# Recognition of a bacterial cell division protein by an antibody Fv

The starting design was an antibody Fv modeled against a bacterial cell division protein, straddling loops and helices from both ends of the target's sequence.

Target sequence: MTTITIETVIDAPPELCFELALDVDAHAESAAFSGERVVEPGRLSGVLQLGDLLTFEGRHFGFRQRFTTRIIEVDRPRRFVDAMVRGTFKRLRHVHEFHPADTGTLMRDILELDGLLGFLLKRHMQWFIQTKQQHLKDIIERRAVRSG

Starting design: VH: QVQLTESGPGLVAPSQSLSITCTVSGFSLSDSTMHWVRQPPGKGLEWLVVIFKDGDTLYNSALKSRLSISKDNSKSQVFLKMNSLQTDDTAMYYCARRLSMAYWGQGTTLTVSS VL: DIELTQSPATLSVTPGDSVSLSCRASQSVRILFHWYQQKSHESPRLLIKYANQLQSGIPSRFSGSGSGTDFTLSINSVETEDFGMYFCQQSHFVPLTFGGGTKLEIK

Predicted complex (target, then binder):
């Protein structure tokens, strides 16, 4: 069992952070730096609900790869969990937590997966998730204030 | 300890320009949302502008043609410029930190008078 | 622009009284709504953020409630240091707007 934990401080209330963390367009935008995009099967837009699928496609080492996750738990606005149903890792579970904080919200991401990760691969995955969640933070903080 | 301090010219003639500075300490501007807010004597609060940590800005549309906000992360300073000043621009000018505006400076008074 | 209407305009009370201040938004601002105190010759001070979250360092006698368009600030057992102006503010729509204020004064 390998566990990766990332914490991100967001200047927005937990309800908004929770909603946008389940928003497919916000996910796609947060992952754009890596070249990943949302594809079928699953939702292509809107807000993910319990049981929904989300599929990402990206390039890794010159090959296209796809992985599909499913929302398996929802406790609005505090927590949701998704799990890989098809992809590179046999078992990957991603816990998303939203805690009130002086800054607004502490968003905690806990990735749990079976097997051993080499040091370099673990550091790469940690960097990737941290970078994606920093982009999501920026999206959320801008969406907290609406133009118009 | 978080601190915000505004500084400005105090007295300015009509039609001239305002430049005021908010100097901060106890946090990094590169990870913070900052606002300018003004309060005319004996009146309520009027929001002017926000600058986000990445430099994006949103302006009060009523004043947008006359306002400019910028910052220098390395100097821990936020700048407000306002052109074409009128007597009704007389107010206390505050900088504030975060969306909820958890931290305020003490303000700097601007008087626009001939 | 989102209009915030505060009531009452003035509230005269004796220390030890419990009071409620009201603010109504002209359209829903969800929970992107905050309360400030301003004493004479001082900067505003954040009391409640996101409708109901007590800001660090603010006494627990202050509380906030509401969502959407109707919001309430409550002070349980007013103390002499609580007298002054109270402003509501919304941060959901540009321009960010403040209410006209409620003056809390000694009877």
């Amino acid at each position: 069992m390998t566990t990766i934990t990332i914490e991100t401080v967001i200047d927005a209330p937990p309800e908004l952070c929770f909603e946008l963390a389940l928003d497919v367009d916000a996910h796609a935008e947060s992952a754009a730096f890596s070249g990943e995009r949302v594809v079928e099967p699953g939702r292509l837009s809107g807000v993910l609900q319990l049981g929904d699928l989300l599929t990402f496609e990206g390039r890794h080492f010159g090959f296209r790869q796809r992985f599909t996750t499913r929302i398996i738990e929802v406790d609005r606005p505090r927590r949701f969990v998704d799990a890989m149903v098809r992809g590179t890792f046999k078992r990957l579970r991603h816990v998303h937590e939203f805690h009130p904080a002086d800054t607004g919200t502490l968003m905690r991401d806990i990735l749990e997966l079976d097997g051993l990760l080499g040091f370099l691969l673990k550091r790469h995955m940690q960097w990737f998730i941290q970078t994606k969640q920093q982009h999501l933070k920026d999206i959320i903080e801008r969406r907290a204030v609406r133009s118009g | 300890q978080v601190q915000l301090t505004e500084s400005g010219p105090g007295l300015v003639a009509p039609s001239q320009s305002l430049s005021i500075t908010c100097t901060v300490s106890g946090f990094s501007l590169s990870d913070s949302t900052m606002h300018w807010v003004r309060q005319p004597p004996g009146k309520g609060l009027e929001w002017l502008v926000v600058i986000f940590k990445d430099g994006d800005t949103l302006y009060n549309s009523a004043l947008k043609s006359r306002l400019s906000i910028s910052k220098d992360n390395s100097k821990s300073q936020v700048f407000l410029k306002m052109n074409s000043l009128q007597t009704d621009d007389t107010a206390m000018y505050y900088c504030a930190r975060r969306l909820s505006m958890a931290y305020w400076g003490q303000g700097t008074t601007l008087t626009v008078s001939s | 622009d989102i209009e915030l209407t505060q009531s009452p305009a003035t509230l005269s009370v004796t220390p030890g009284d419990s009071v409620s201040l009201s603010c109504r938004a002209s359209q829903s601002v969800r929970i992107l709504f905050h309360w400030y105190q301003q004493k004479s010759h001082e900067s505003p001070r954040l009391l409640i953020k996101y409708a109901n979250q007590l800001q660090s360092g603010i006494p627990s006698r202050f509380s906030g409630s509401g969502s959407g368009t109707d919001f309430t600030l409550s002070i349980n057992s007013v103390e002499t240091e609580d007298f002054g102006m109270y402003f509501c503010q919304q941060s959901h729509f540009v321009p960010l707007t403040f209410g006209g204020g409620t003056k809390l004064e000694i009877k």

Binder residues carry H: for the heavy chain or L: for the light, target residues have no prefix, and numbering is sequential along each chain. All structures and effects on binding were computed, and none was tested by experiment.

On the heavy chain, H:K53 formed a salt bridge with D138, while H:D54 and H:D56 paired with R142. H:F52, H:L58 and H:L99 gathered around V145, and the H:L99 backbone hydrogen-bonded to D11. On the light chain, L:I31, L:L32 and L:Y50 covered P13, L:R30 paired with E19, and L:H92 and L:V94 held R146 backbone to backbone. Each mutant was made from, and compared with, the best design so far, called the incumbent.

## 1. H:L99W + L:R30S

The interface after H:L99W + L:R30S was predicted to be far less stable. The mutations enlarged a side chain beside V145 and removed the partner of E19. No reliable pose emerged to show which mattered, and the starting design remained the incumbent.

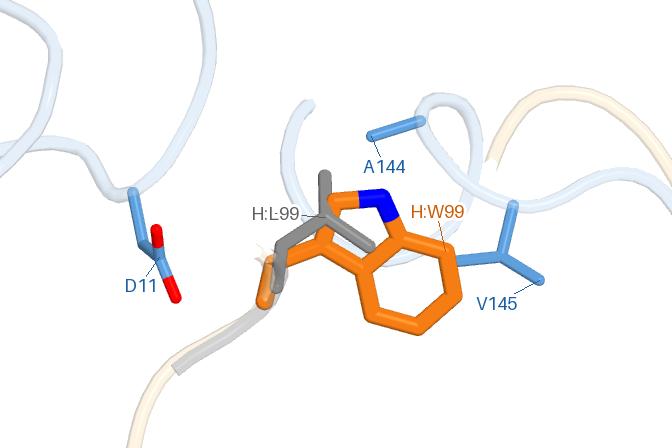
H:L99W, laid onto the earlier pose near D11, A144 and V145, with the old side chain gray, the new orange and target residues blue. Dashes in these pictures mark polar contacts in a single prediction; the text counts only contacts that most of the models share.

## 2. H:D31G + H:F52L

The binder with H:D31G + H:F52L was predicted to underperform the incumbent badly. H:D31 had only grazed K137, whereas H:F52 had rested on V145. Losing the aromatic ring was a plausible cause, but the mutant could not be placed with confidence.

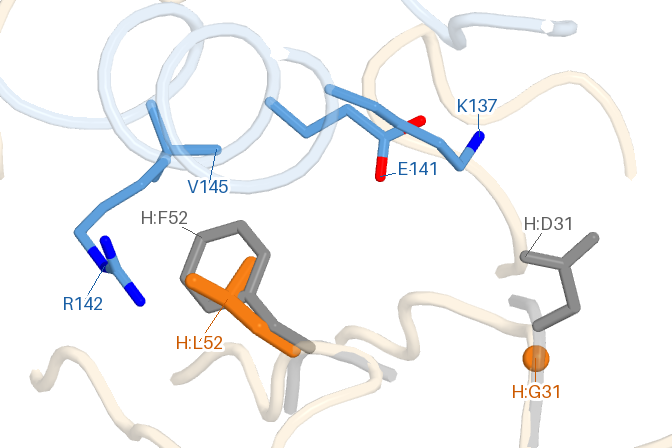
H:D31G and H:F52L with K137, E141, R142 and V145.

## 3. H:L58S + L:L32M

With H:L58S + L:L32M in place, predicted binding fell sharply. The leucines had covered V145 and P13, respectively. A small polar serine and a flexible methionine may have suited those nonpolar surfaces less well, though no dependable pose supported this.

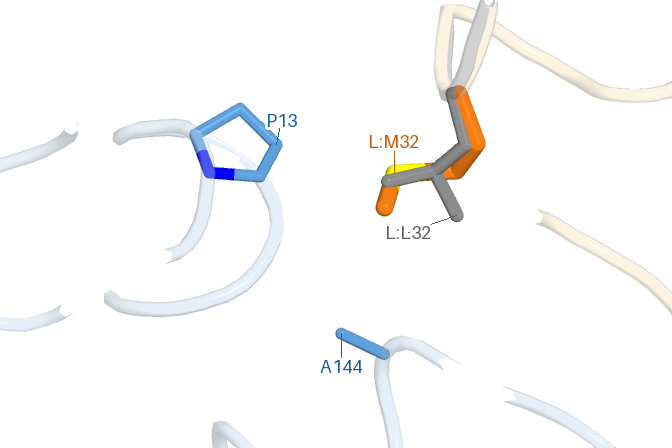
L:L32M with P13 and A144.

## 4. H:T33I + H:K53R

The modeled interface after H:T33I + H:K53R was more stable. Where threonine had made no lasting contact, H:I33 lay against D11 and E141. H:R53 kept the D138 salt bridge, hydrogen-bonded to Q134 and leaned on K137 despite their like charges. Isoleucine's larger surface and arginine's broad hydrogen-bonding group could each have helped. This mutant became the incumbent.

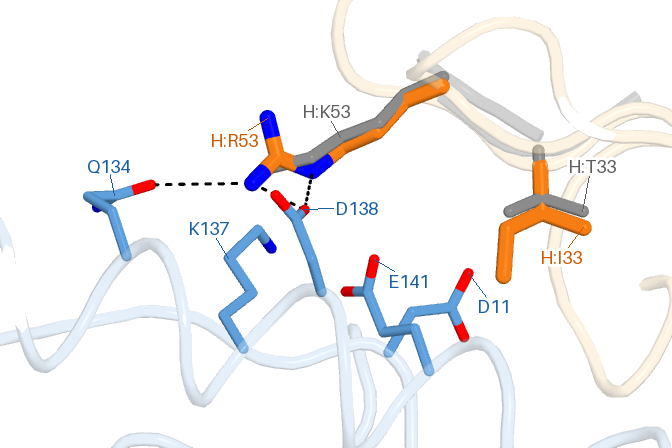
H:T33I and H:K53R with D11, Q134, K137, D138 and E141.

## 5. H:R98N + L:Q53R

The binder with H:R98N + L:Q53R was predicted to outbind the incumbent. H:N98 stayed against D11 but gave up T103. L:Q53 had merely brushed P14, whereas L:R53 lay against P14 and P100 and formed a salt bridge with E15, using both its aliphatic stem and its charged tip. Elsewhere, H:D31 gained a salt bridge with K137 and L:K49 lost one with D102. The new arginine contacts offered an explanation, although neither mutation was tested alone. Both were carried forward.

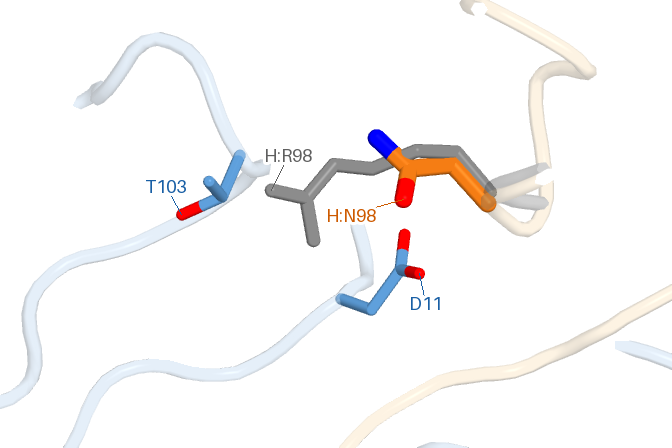
H:R98N with D11 and T103.

## 6. H:T57A + H:L99W

The modeled interface after H:T57A + H:L99W was about as stable as before. Neither residue at H:57 engaged the target steadily. H:W99 kept leucine's hold on D11 and A144, added packing against D11 and V145, and hydrogen-bonded to the E141 backbone. However, H:D31 lost its salt bridge and H:L58 left V145, perhaps cancelling the gains. The incumbent stayed. Tolerance of tryptophan here cast suspicion on L:R30S in the first mutant, although the backgrounds differed.

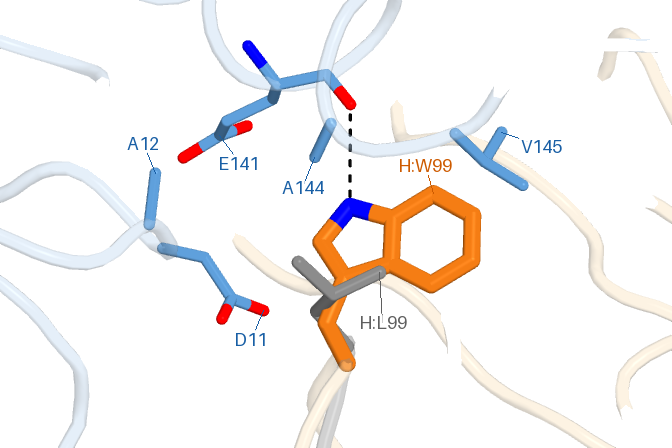
H:L99W with D11, A12, E141, A144 and V145.

## 7. H:I33V + L:S56H

With H:I33V + L:S56H in place, computed binding fell. Valine, a carbon shorter than isoleucine, scarcely reached D11 and E141, and the H:D31 salt bridge disappeared. Position L:56 only skimmed D102 before and after, making the loss of packing at H:33 the likelier cause.

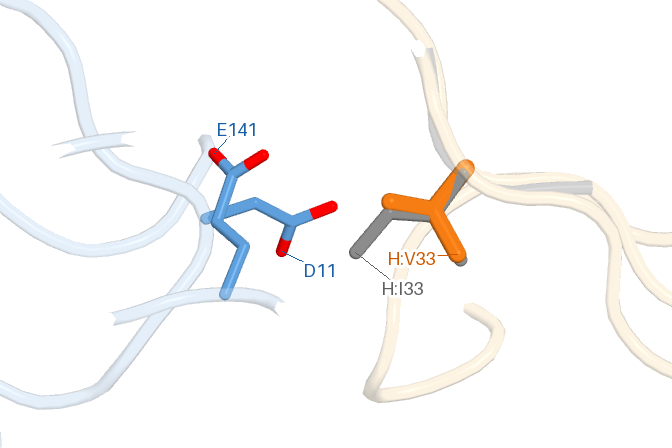
H:I33V with D11 and E141.

## 8. H:L58Y + H:L99F

The interface after H:L58Y + H:L99F was predicted to be much less stable. Both rings preserved the leucines' contacts, with H:Y58 adding S147 and H:F99 adding V145. H:D31 lost its salt bridge, but that had also happened in mutant 6 without a net penalty. The contacts did not explain so large a decline.

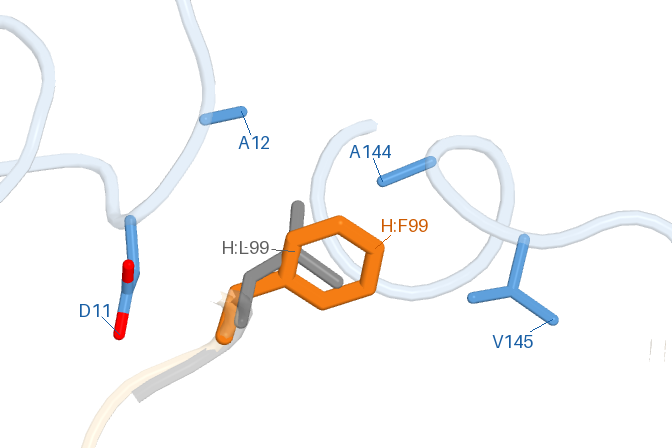
H:L99F with D11, A12, A144 and V145.

## 9. L:Y50T + L:S56I

The binder with L:Y50T + L:S56I was expected to fall far short of the incumbent. Tyrosine had spanned A12 and P13, while threonine reached only P13. Since L:56 remained marginal, the result suggested that this target loop favored the cover of a broad ring.

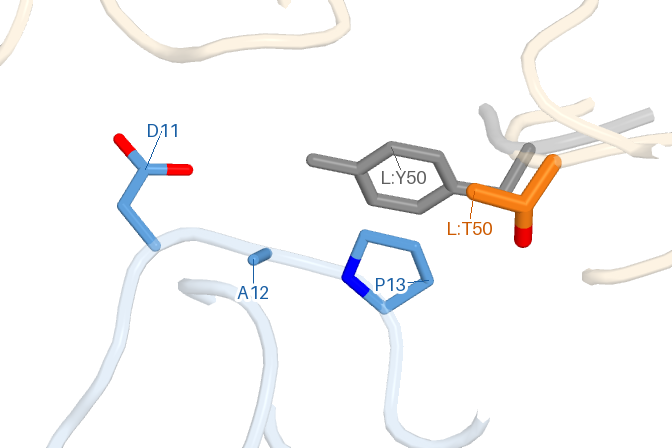
L:Y50T with D11, A12 and P13.

## 10. H:R53K + H:N98R

With H:R53K + H:N98R restoring two starting residues, predicted binding fell. Lysine kept the D138 salt bridge but lost the hydrogen bonds to Q134 and the packing against K137, and H:D31 no longer paired with K137. H:R98 recovered T103. Positive charge alone seemed insufficient at H:53, though the mutations' effects could not be separated.

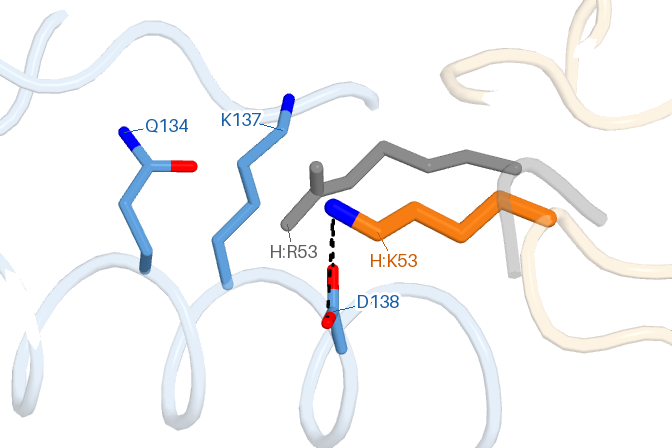
H:R53K with Q134, K137 and D138.

## 11. H:R53S + H:L99W

The modeled interface after H:R53S + H:L99W was less stable. Serine surrendered arginine's grip on Q134, K137 and D138, retaining only glancing contact with the helix. Tryptophan made the same contacts as in mutant 6, which pointed to the missing arginine as the cause.

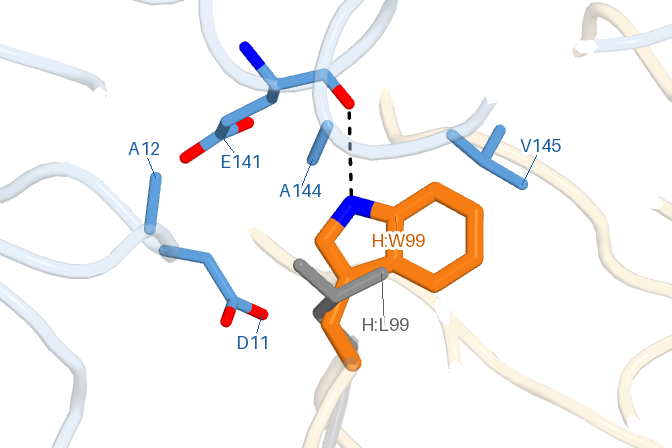
H:L99W with D11, A12, E141, A144 and V145.

## 12. L:H92V + L:F93V

The binder with L:H92V + L:F93V was predicted to underperform the incumbent. The backbone hydrogen bond from L:92 to R146 survived, but neither valine lay against R146 as the rings had. Flat rings can shelter a long arginine side chain, which short, branched valines probably could not.

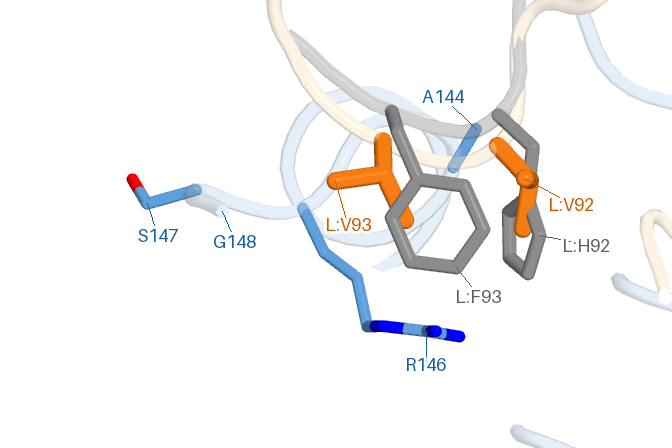
L:H92V and L:F93V with A144, R146, S147 and G148.

## 13. H:R53S + H:L99R

With H:R53S + H:L99R in place, computed binding fell. H:R99 preserved the D11 and A144 contacts and hydrogen-bonded to the E141 backbone, while H:S53 also bonded to E141. These additions apparently could not replace the H:R53 network and the H:D31 salt bridge.

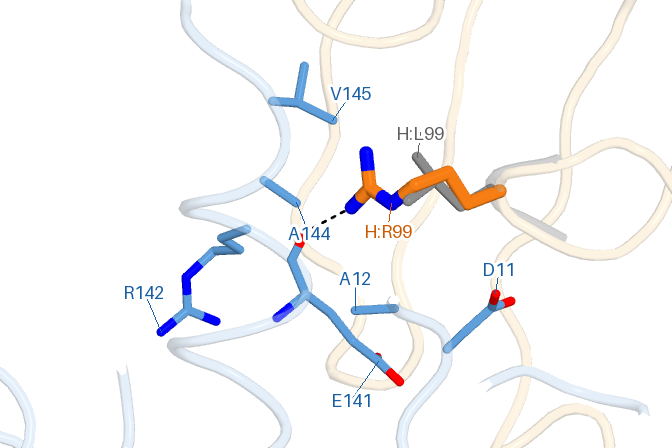
H:L99R with D11, A12, E141, R142, A144 and V145.

## 14. L:H92Y + L:F93A

The interface after L:H92Y + L:F93A was predicted to be less stable. Tyrosine reproduced histidine's backbone bond and packing with R146, but alanine hardly reached that residue. Together with mutant 12, this suggested that a large side chain mattered at L:93.

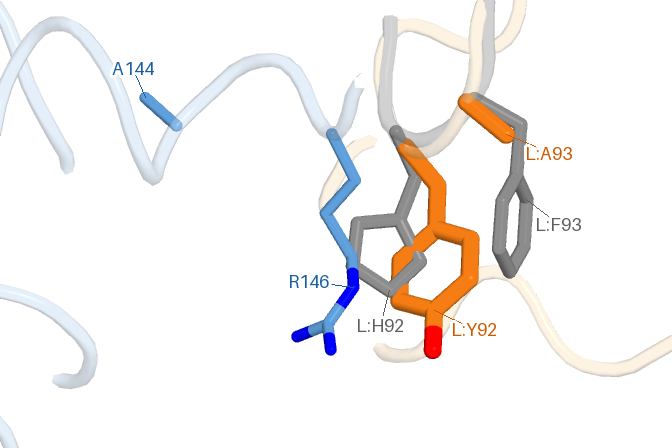
L:H92Y and L:F93A with A144 and R146.

## 15. H:F52S + L:Y50M

The binder with H:F52S + L:Y50M was predicted to trail the incumbent by a wide margin. H:F52 had covered E141, R142 and V145, and L:Y50 had covered A12 and P13. No trustworthy pose remained, but the outcome echoed mutants 2 and 9, each of which had removed one of these rings.

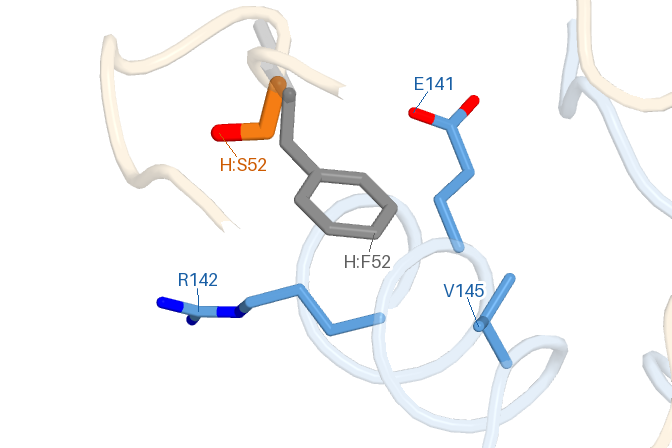
H:F52S, laid onto the earlier pose near E141, R142 and V145.

## The resulting design and the target's preferences

The best design was mutant 5, carrying H:T33I + H:K53R + H:R98N + L:Q53R. It was predicted to bind far better than the starting design, with a confidently modeled interface.

Final design: VH: QVQLTESGPGLVAPSQSLSITCTVSGFSLSDSIMHWVRQPPGKGLEWLVVIFRDGDTLYNSALKSRLSISKDNSKSQVFLKMNSLQTDDTAMYYCARNLSMAYWGQGTTLTVSS VL: DIELTQSPATLSVTPGDSVSLSCRASQSVRILFHWYQQKSHESPRLLIKYANRLQSGIPSRFSGSGSGTDFTLSINSVETEDFGMYFCQQSHFVPLTFGGGTKLEIK

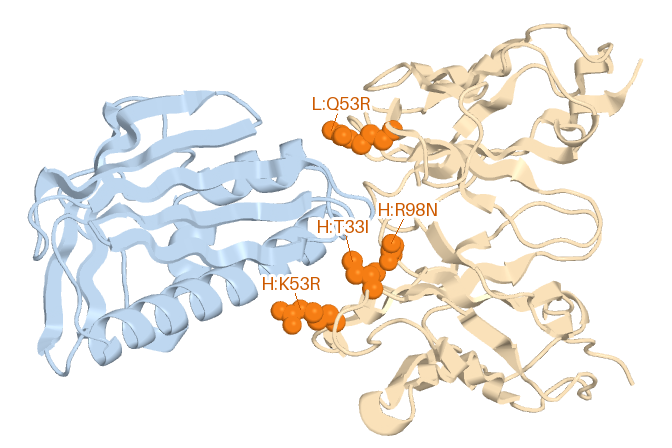
The final complex, with the target pale blue, the binder pale orange and the mutated side chains as orange spheres.

The predictions favored aromatic rings at H:52 over E141, R142 and V145, at L:50 over A12 and P13, and at L:93 against R146. They favored isoleucine at H:33, long enough to reach D11 and E141, and arginines that combined packing with a salt bridge, at H:53 to D138 and at L:53 to E15. The best model also retained leucines at H:58 and L:32, L:R30 opposite E19, aspartates facing R142, and backbone bonds to D11 and R146. Because mutations came in pairs, these individual assignments remained inferences.

The predictions argued against replacing those rings with nonaromatic residues, shortening H:I33 or H:R53, or giving up the E19 salt bridge. Extra bulk at H:58 and H:99 brought no predicted gain in the combinations tried, so leucine remained a sufficient choice beside A144 and V145.